# Side-chain swaps in a nanobody against a Methylomonas transferase

The target was a 4'-phosphopantetheinyl transferase domain-containing protein from Methylomonas, possibly just one domain of it. The binder was a 115-residue nanobody, numbered sequentially rather than by an antibody scheme. All structures and binding effects here were computed, not measured.

Target sequence: MLRANFVDVWYADLERLDLGALRALDALLPDRERGLVQAYKRLEQRHRFVAVRGLLRRTLAGYLGVEPQELVFELGEFGKPALQAAELYFNISHSGAHLLIAVADFGPVGVDVETVRAGRNLHALAGRCFSGREYRDWAALPADQQLPGFYRLWVKKEAFVKAVGRGIAAGLELCEFAVEPGGQVAAIPAEFGVAGDWSAVELQLGDANAAAALVVPNKPYAFSCRKLEPGG

Starting nanobody: QVQLVESGGGLVQAGGSLRLSCAASGFTFSPLEMAWYRQAPGKEREWVAAIYIYTGKLKYADSVKGRFTISRDNAKNTVYLQMNSLKPEDTAVYYCYVFNSGDYWGQGTQVTVSA

The two are predicted to dock like this:
């Protein structure tokens, strides 16, 4: 392939999907995943599974030129889904009504979205999940910047953990980011390389109640962020 | 926003050829897939051929393999369907389809193949 490296981020508002869209997405699922849908007791959980998995299959199939039902996913050691062939990397995240799908052709990608929730428990969460330096720098932010700063740091750390194929917080406090807007990797365990090997992008979804980030290897790439609107 | 306009349909005798065109406009990003579908009277719309932009793969329904060729302009604004050795059963309205940020359809162009 002679094309430049790319990363595409697809975002969707799950609350905008009507029953017709959900039916179309359900038709994209293989029989085994339809069986998994029936295991959910609540209709909204069934709809969420169909929406998330259907959009993922539609999107990836568009890149690979296969039927969405034909895609085969494998789970990594920590539960990160991957395509059977390693020619295309992806990661998915959803929180509240927000869905993110990141697709890259040059290396592992991580993406995270979180619904921003105001609350006084941020210091407890930060104490558990941030390094000592991250906690001190975050806590030193002006009061009106601590909530956005917390989620900005959180989504970048989660995106990094996903990019390196980990799903559990083991080692998460050792992964440090600079706290300010646009802050990059500051320190990581040597098994993941050096800090400069990674690039973090804060994603703007147009919703003040969502924080989102992308982490990819630090290489030149073309970037797009586009809205998924099933049904045109 | 996105607009797909088909042209090139018409009446042709069995064994003849037609070339369909689909002019696409209003895209912010390159499509992932461009395709042709058709719908015969009283039947459901069926897939005919597709081109997948990222891989360059071309795919065809079994009923048209060897007779139809899908192609794309290098400028990425137009997709074509060359239809050779036409049969009466190819009579249908042919629709252009694009997957980009969603599913986009043209208005359709009539192809009629007389015996």
């Amino acid at each position: 392939m002679l094309r430049a490296n790319f990363v595409d981020v697809w975002y969707a508002d799950l609350e905008r999907l009507d029953l017709g869209a959900l039916r179309a997405l359900d038709a994209l699922l293989p029989d085994r995943e339809r069986g998994l849908v029936q295991a959910y007791k609540r209709l909204e959980q069934r709809h969420r599974f169909v929406a998330v998995r259907g959009l993922l299959r539609r999107t990836l199939a568009g890149y690979l030129g296969v039927e969405p039902q034909e895609l085969v996913f494998e789970l990594g050691e920590f539960g990160k889904p991957a395509l059977q062939a390693a020619e295309l990397y992806f990661n998915i995240s959803h929180s509240g009504a927000h869905l993110l799908i990141a697709v890259a052709d040059f290396g592992p990608v991580g993406v995270d979205v979180e619904t921003v929730r105001a609350g006084r428990n941020l210091h407890a969460l930060a104490g558990r999940c941030f390094s000592g330096r991250e906690y001190r720098d975050w806590a030193a932010l002006p009061a009106d910047q601590q909530l956005p700063g917390f989620y900005r740091l959180w989504v970048k750390k989660e995106a990094f953990v996903k990019a390196v194929g980990r799903g559990i917080a083991a080692g998460l406090e050792l992964c440090e980011f600079a706290v300010e807007p646009g802050g990059q990797v500051a320190a990581i365990p040597a098994e993941f390389g050096v800090a400069g090997d990674w690039s973090a992008v804060e994603l703007q979804l147009g919703d003040a109640n969502a924080a989102a980030a992308l982490v990819v290897p630090n290489k030149p790439y073309a970037f797009s962020c586009r809205k998924l609107e099933p049904g045109g | 926003q996105v607009q797909l306009v088909e042209s090139g349909g018409g009446l042709v005798q069995a064994g003849g050829s037609l070339r369909l065109s689909c002019a696409a406009s209003g895209f912010t990003f390159s499509p992932l897939e461009m395709a042709w579908y058709r719908q015969a009277p009283g039947k459901e719309r069926e897939w005919v051929a597709a081109i997948y932009i990222y891989t360059g793969k071309l795919k065809y329904a079994d009923s048209v393999k060897g007779r139809f060729t899908i192609s794309r302009d290098n400028a990425k604004n137009t997709v074509y369907l060359q239809m050779n050795s036409l049969k009466p059963e190819d009579t249908a309205v042919y629709y252009c389809y694009v997957f980009n940020s969603g599913d986009y359809w043209g208005q359709g162009t009539q192809v009629t193949v007389s015996a």

The target's site comprised a helical stretch from R58 to L64, the loop after it, strand residues including F6, W10 and R226, and the C-terminal tail. Each step changed the parent, meaning the best design so far.

## Step 1: S30D, Y54F, G102A

Binder S30 grazed target R226, G102 grazed target E229, and Y54 rested against target F6, Y63 and L88. I'd call this trio a loser for predicted binding. No reliable pose emerged, so the cause stayed unclear and the starting design was kept.

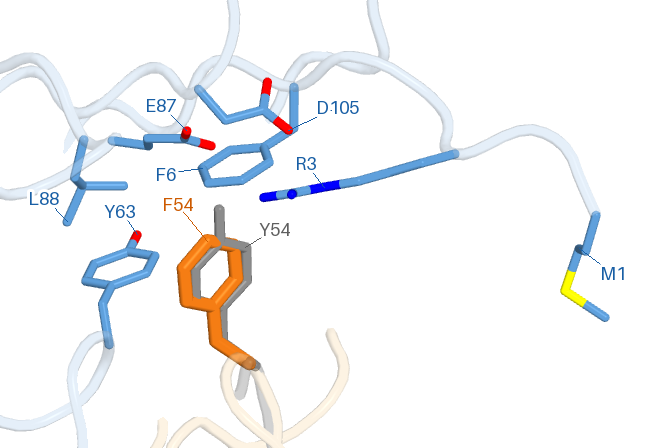
Y54F near target F6, Y63 and L88, with the old side chain gray, the new one orange and target residues blue. In every panel, a dashed line is a polar contact in that particular model; some don't hold up in repeat predictions, and the text doesn't count them.

## Step 2: F99M, N100G

In CDR3, F99 leaned on target R58 and N100 hydrogen-bonded to target R226. Relative to the parent, the pair was predicted to favor complex formation, and it was carried forward.

M99 still leaned on R58. The R226 bond went, but the backbones of binder G100 and G102 now bonded to R58, and binder S101 bonded to the backbone of target K227. Less bulk may have let the loop settle around the arginine, though neither swap was tested alone.

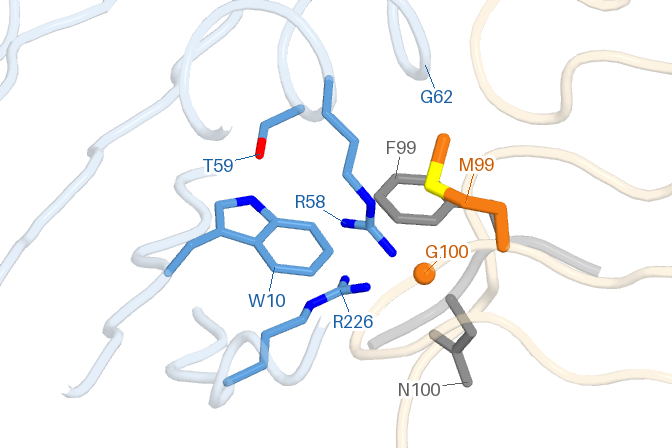
F99M and N100G near target W10, R58 and R226.

## Step 3: Y52R, Y54W, G100K

Binder Y52 lay against target G65, Y54 touched target R3, F6, Y63 and L88, and the G100 backbone bonded to target R58. The computed ranking placed this variant far below the parent, and it was dropped.

Its pose was too uncertain to read. A lysine near the target's arginines could have been repelled, but either CDR2 swap might also have been responsible.

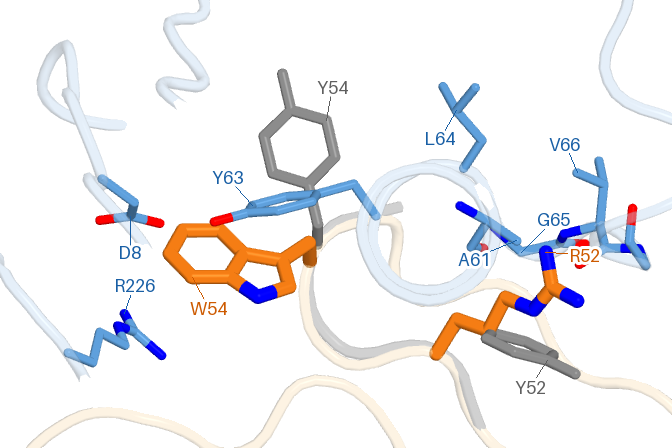
Y54W and Y52R overlaid on the parent's pose, near target Y63, L64 and G65.

## Step 4: E33K, I53V, G100D

Binder E33 had no stable target contact, I53 brushed target R3, and G100 held its backbone bond to target R58. This variant looked like a better binder than the parent in the prediction, and replaced it.

D100 kept the R58 bond and added a salt bridge to target R226, while binder S101 lost its bond to target K227. Neither K33 nor V53 made a lasting contact. Charge pairing was the likeliest explanation, although the three swaps were not separated.

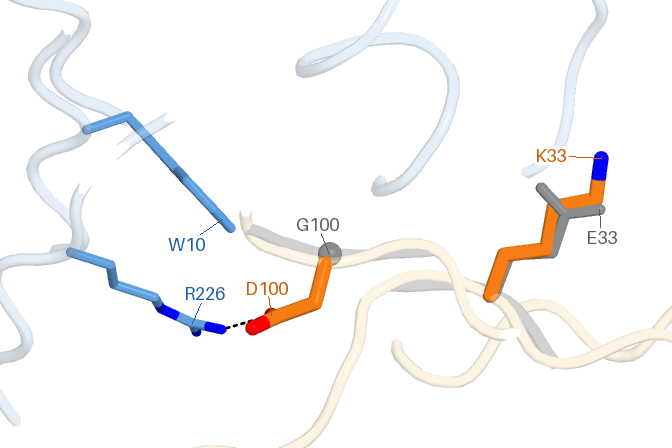
G100D and E33K, with target W10 and R226.

## Step 5: L32F, D100G

Binder L32 nestled against target W10, G62 and Y63, while D100 engaged target R58 and R226. I'd call this pair a heavy loser for modelled binding, so the parent stayed.

No dependable pose resulted. Glycine could not form the salt bridge, but it had been tolerated here earlier, which cast suspicion on the bulkier phenylalanine too.

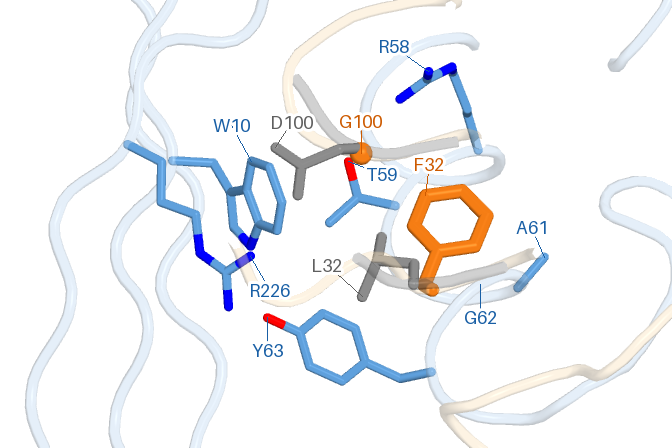
L32F and D100G overlaid on the parent's pose, near target W10, Y63 and R226.

## Step 6: S30L, S101L

Both binder serines bonded through their backbones, S30 to target R226 and S101 to the backbone of target E229. The two leucines were predicted to strongly disfavor complex formation relative to the parent, and were discarded.

The model could not place the nanobody convincingly. Leucine can make the same backbone bonds, so added bulk, perhaps beside the target's tail, was a plausible cause.

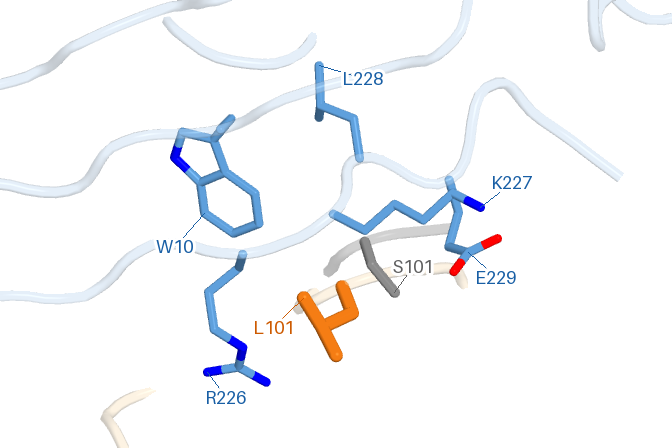
S101L near target W10, L228 and E229.

## Step 7: S30P

Binder S30, in CDR1, still had its backbone bond to target R226. The prediction placed this single swap above the parent, and it was adopted.

P30 preserved that bond, and binder D100 gained packing against target W10. Proline has no backbone NH, but its carbonyl can accept a hydrogen bond from arginine. Its ring may have steadied CDR1 in a suitable shape.

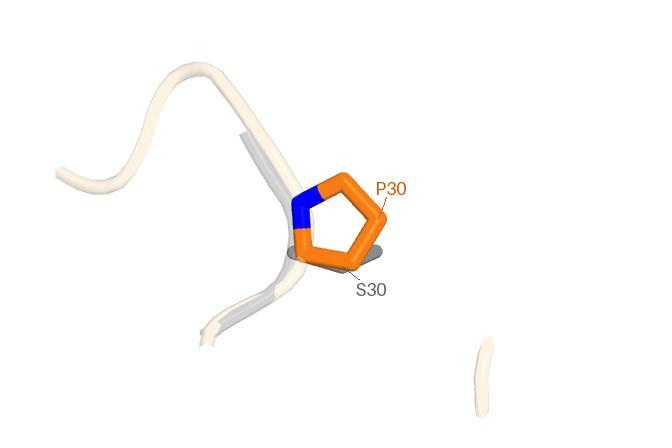
S30P, with no target residue close enough to be drawn.

## Step 8: L32I, Y54F

Binder L32 sat against target W10, G62 and Y63. Y54 touched target F6 and Y63 and by now also hydrogen-bonded to target D8. The variant looked like a much worse binder than the parent by computation, and was set aside.

There was no trustworthy pose. Phenylalanine lacks the hydroxyl suited to D8, and isoleucine branches closer to the backbone than leucine, so either could have hurt.

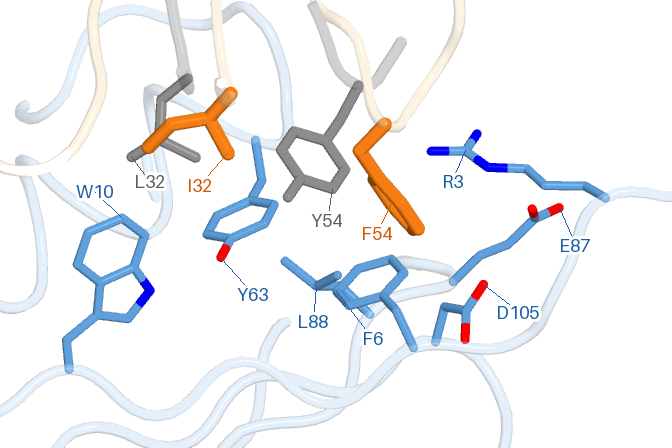
Y54F and L32I near target F6, W10 and Y63.

## Step 9: L32F, Y52E

Binder L32 occupied the same patch, and Y52 covered target G62 and G65. I'd call this combination a loser for predicted binding by a wide margin, and the parent remained.

The pose was again unresolved. L32F had now featured in two steep declines, though never alone. Glutamate also seemed a poor substitute for a ring lying over glycines, which offer no charged partner.

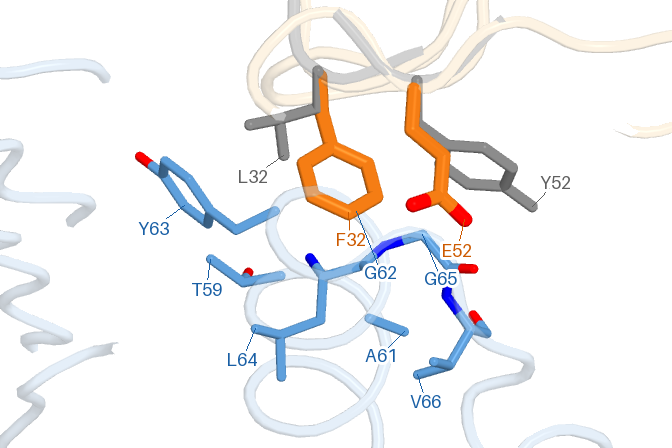
L32F and Y52E overlaid on the parent's pose, near target G62, Y63 and G65.

## Step 10: F29S, S101G, D103N

Binder F29 rested on target S224 and R226, and S101 paired backbones with target E229. D103 formed a salt bridge with target R58 and bonded to the backbone of target G231. Compared with the parent, these swaps seemed to disfavor complex formation in the model, and were not kept.

S29 touched only R226. G101 retained E229 and added a backbone bond to R58, while N103 shifted to target G232. Binder M99 and D100 lost their R58 contacts, and Y52 lost target G62. Losing the charge at 103 and the ring at 29 probably outweighed the new bonds.

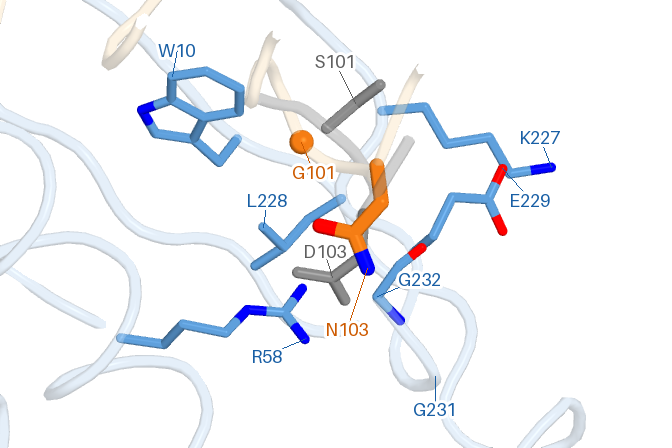
S101G and D103N near target R58, E229, G231 and G232.

## Step 11: F29P, P30K, K57H

Binder F29 lay on target S224 and R226, and the P30 backbone bonded to R226. Binder K57 bonded to the backbone of target L64 and touched G65. The computed ranking put this variant below the parent, which was retained.

P29 and K30 preserved the CDR1 contacts, but H57 only skimmed L64 and G65. Histidine may have been too short to replace lysine's bond, and giving up the proline at 30 may also have mattered.

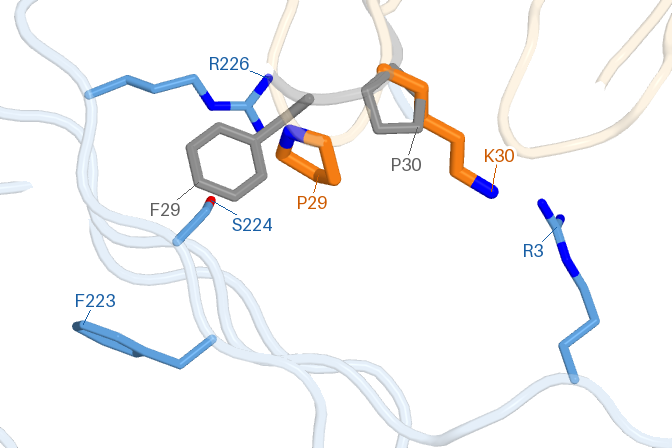
F29P and P30K near target S224 and R226.

## Step 12: S101W

Binder S101 made its backbone pairing with target E229. The tryptophan variant looked like a far worse binder than the parent in the prediction, and was left behind.

W101 touched target W10, Y11, A12 and L228 and hydrogen-bonded to target R58 and T59. However, the E229 pairing vanished, as did the binder's bonds from the D100 backbone to R58 and from D103 to G231. The large ring apparently gained its contacts by disturbing CDR3's hold on the site.

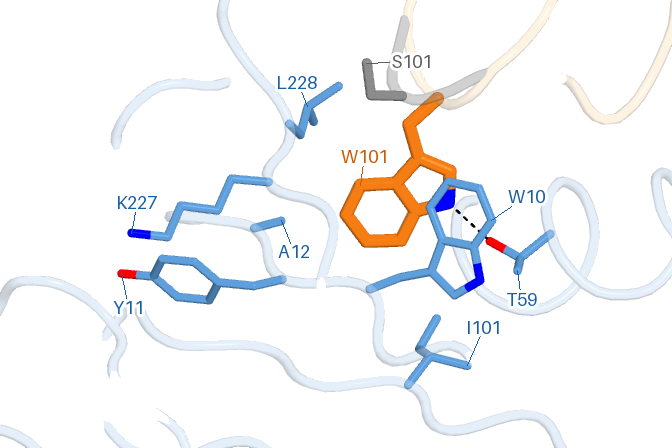
S101W near target W10, Y11, A12, T59 and L228.

## Step 13: D103F

Binder D103 linked target R58, by a salt bridge, with the backbone of target G231. I'd call D103F a major loser for expected binding, and the aspartate stayed.

No credible pose was found. Phenylalanine's side chain could supply neither polar interaction, which likely explained the decline. Asparagine, still polar, had been part of a milder setback.

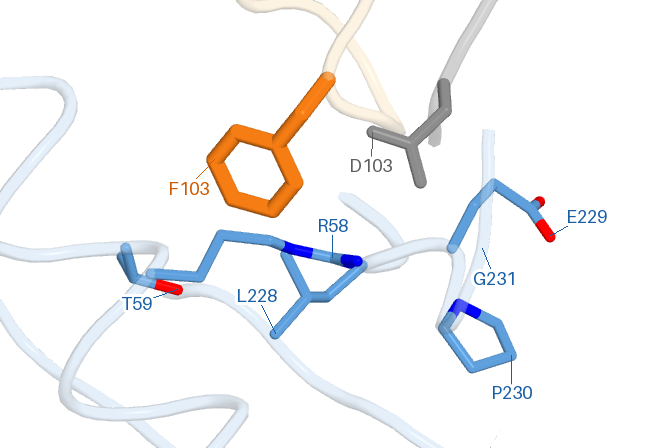
D103F near target R58, E229 and G231.

## Step 14: L32V

Binder L32 was still seated against target W10, G62 and Y63. Relative to the parent, valine was predicted to sharply disfavor complex formation, and was not adopted.

The pose was uncertain, but this swap isolated position 32. Together with the phenylalanine and isoleucine variants, it suggested that leucine's reach and shape mattered beyond simple hydrophobicity.

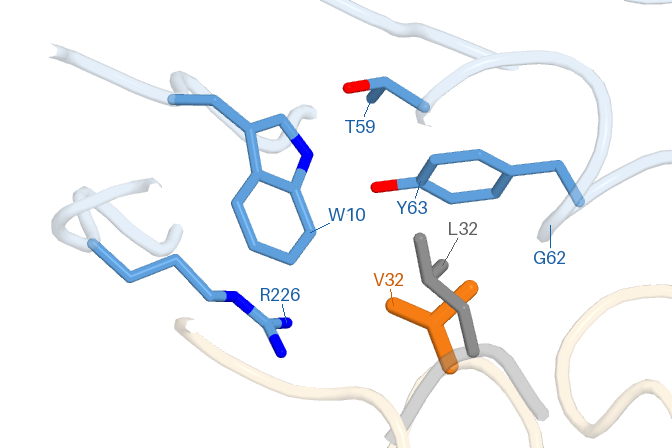
L32V near target W10, G62 and Y63.

## The final design

The best design came from step 7 and differed from the start by S30P, E33K, I53V, F99M and N100D. It was predicted to bind far better than the starting nanobody, with a confidently modelled interface.

Final nanobody: QVQLVESGGGLVQAGGSLRLSCAASGFTFPPLKMAWYRQAPGKEREWVAAIYVYTGKLKYADSVKGRFTISRDNAKNTVYLQMNSLKPEDTAVYYCYVMDSGDYWGQGTQVTVSA

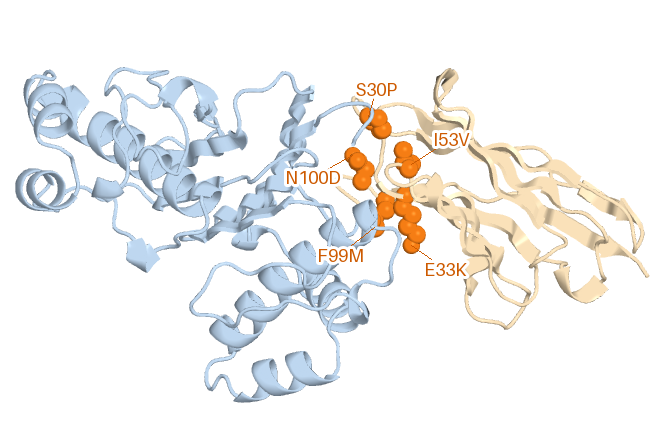
The final complex, with the target pale blue, the binder pale orange and side chains that differ from the start as orange spheres.

## What this target wants

The predictions favored leucine at binder position 32, against target W10, G62 and Y63, and aspartates at 100 and 103, facing target R226 and R58 respectively. They also favored a small residue at 101, leaving CDR3's backbone free to bond with target R58 and E229, and proline at 30.

Support was less direct for the binder's F29 on target R226, M99 on target R58, tyrosines at 52 and 54, and lysine at 57 reaching the target's backbone, since these were only changed alongside other positions.

The predictions argued against reshaping L32, putting bulk at 101, replacing D103 with a hydrophobe and, less certainly, placing a positive charge at 100. Extra contacts were not favored when they came at the cost of CDR3's existing polar bonds.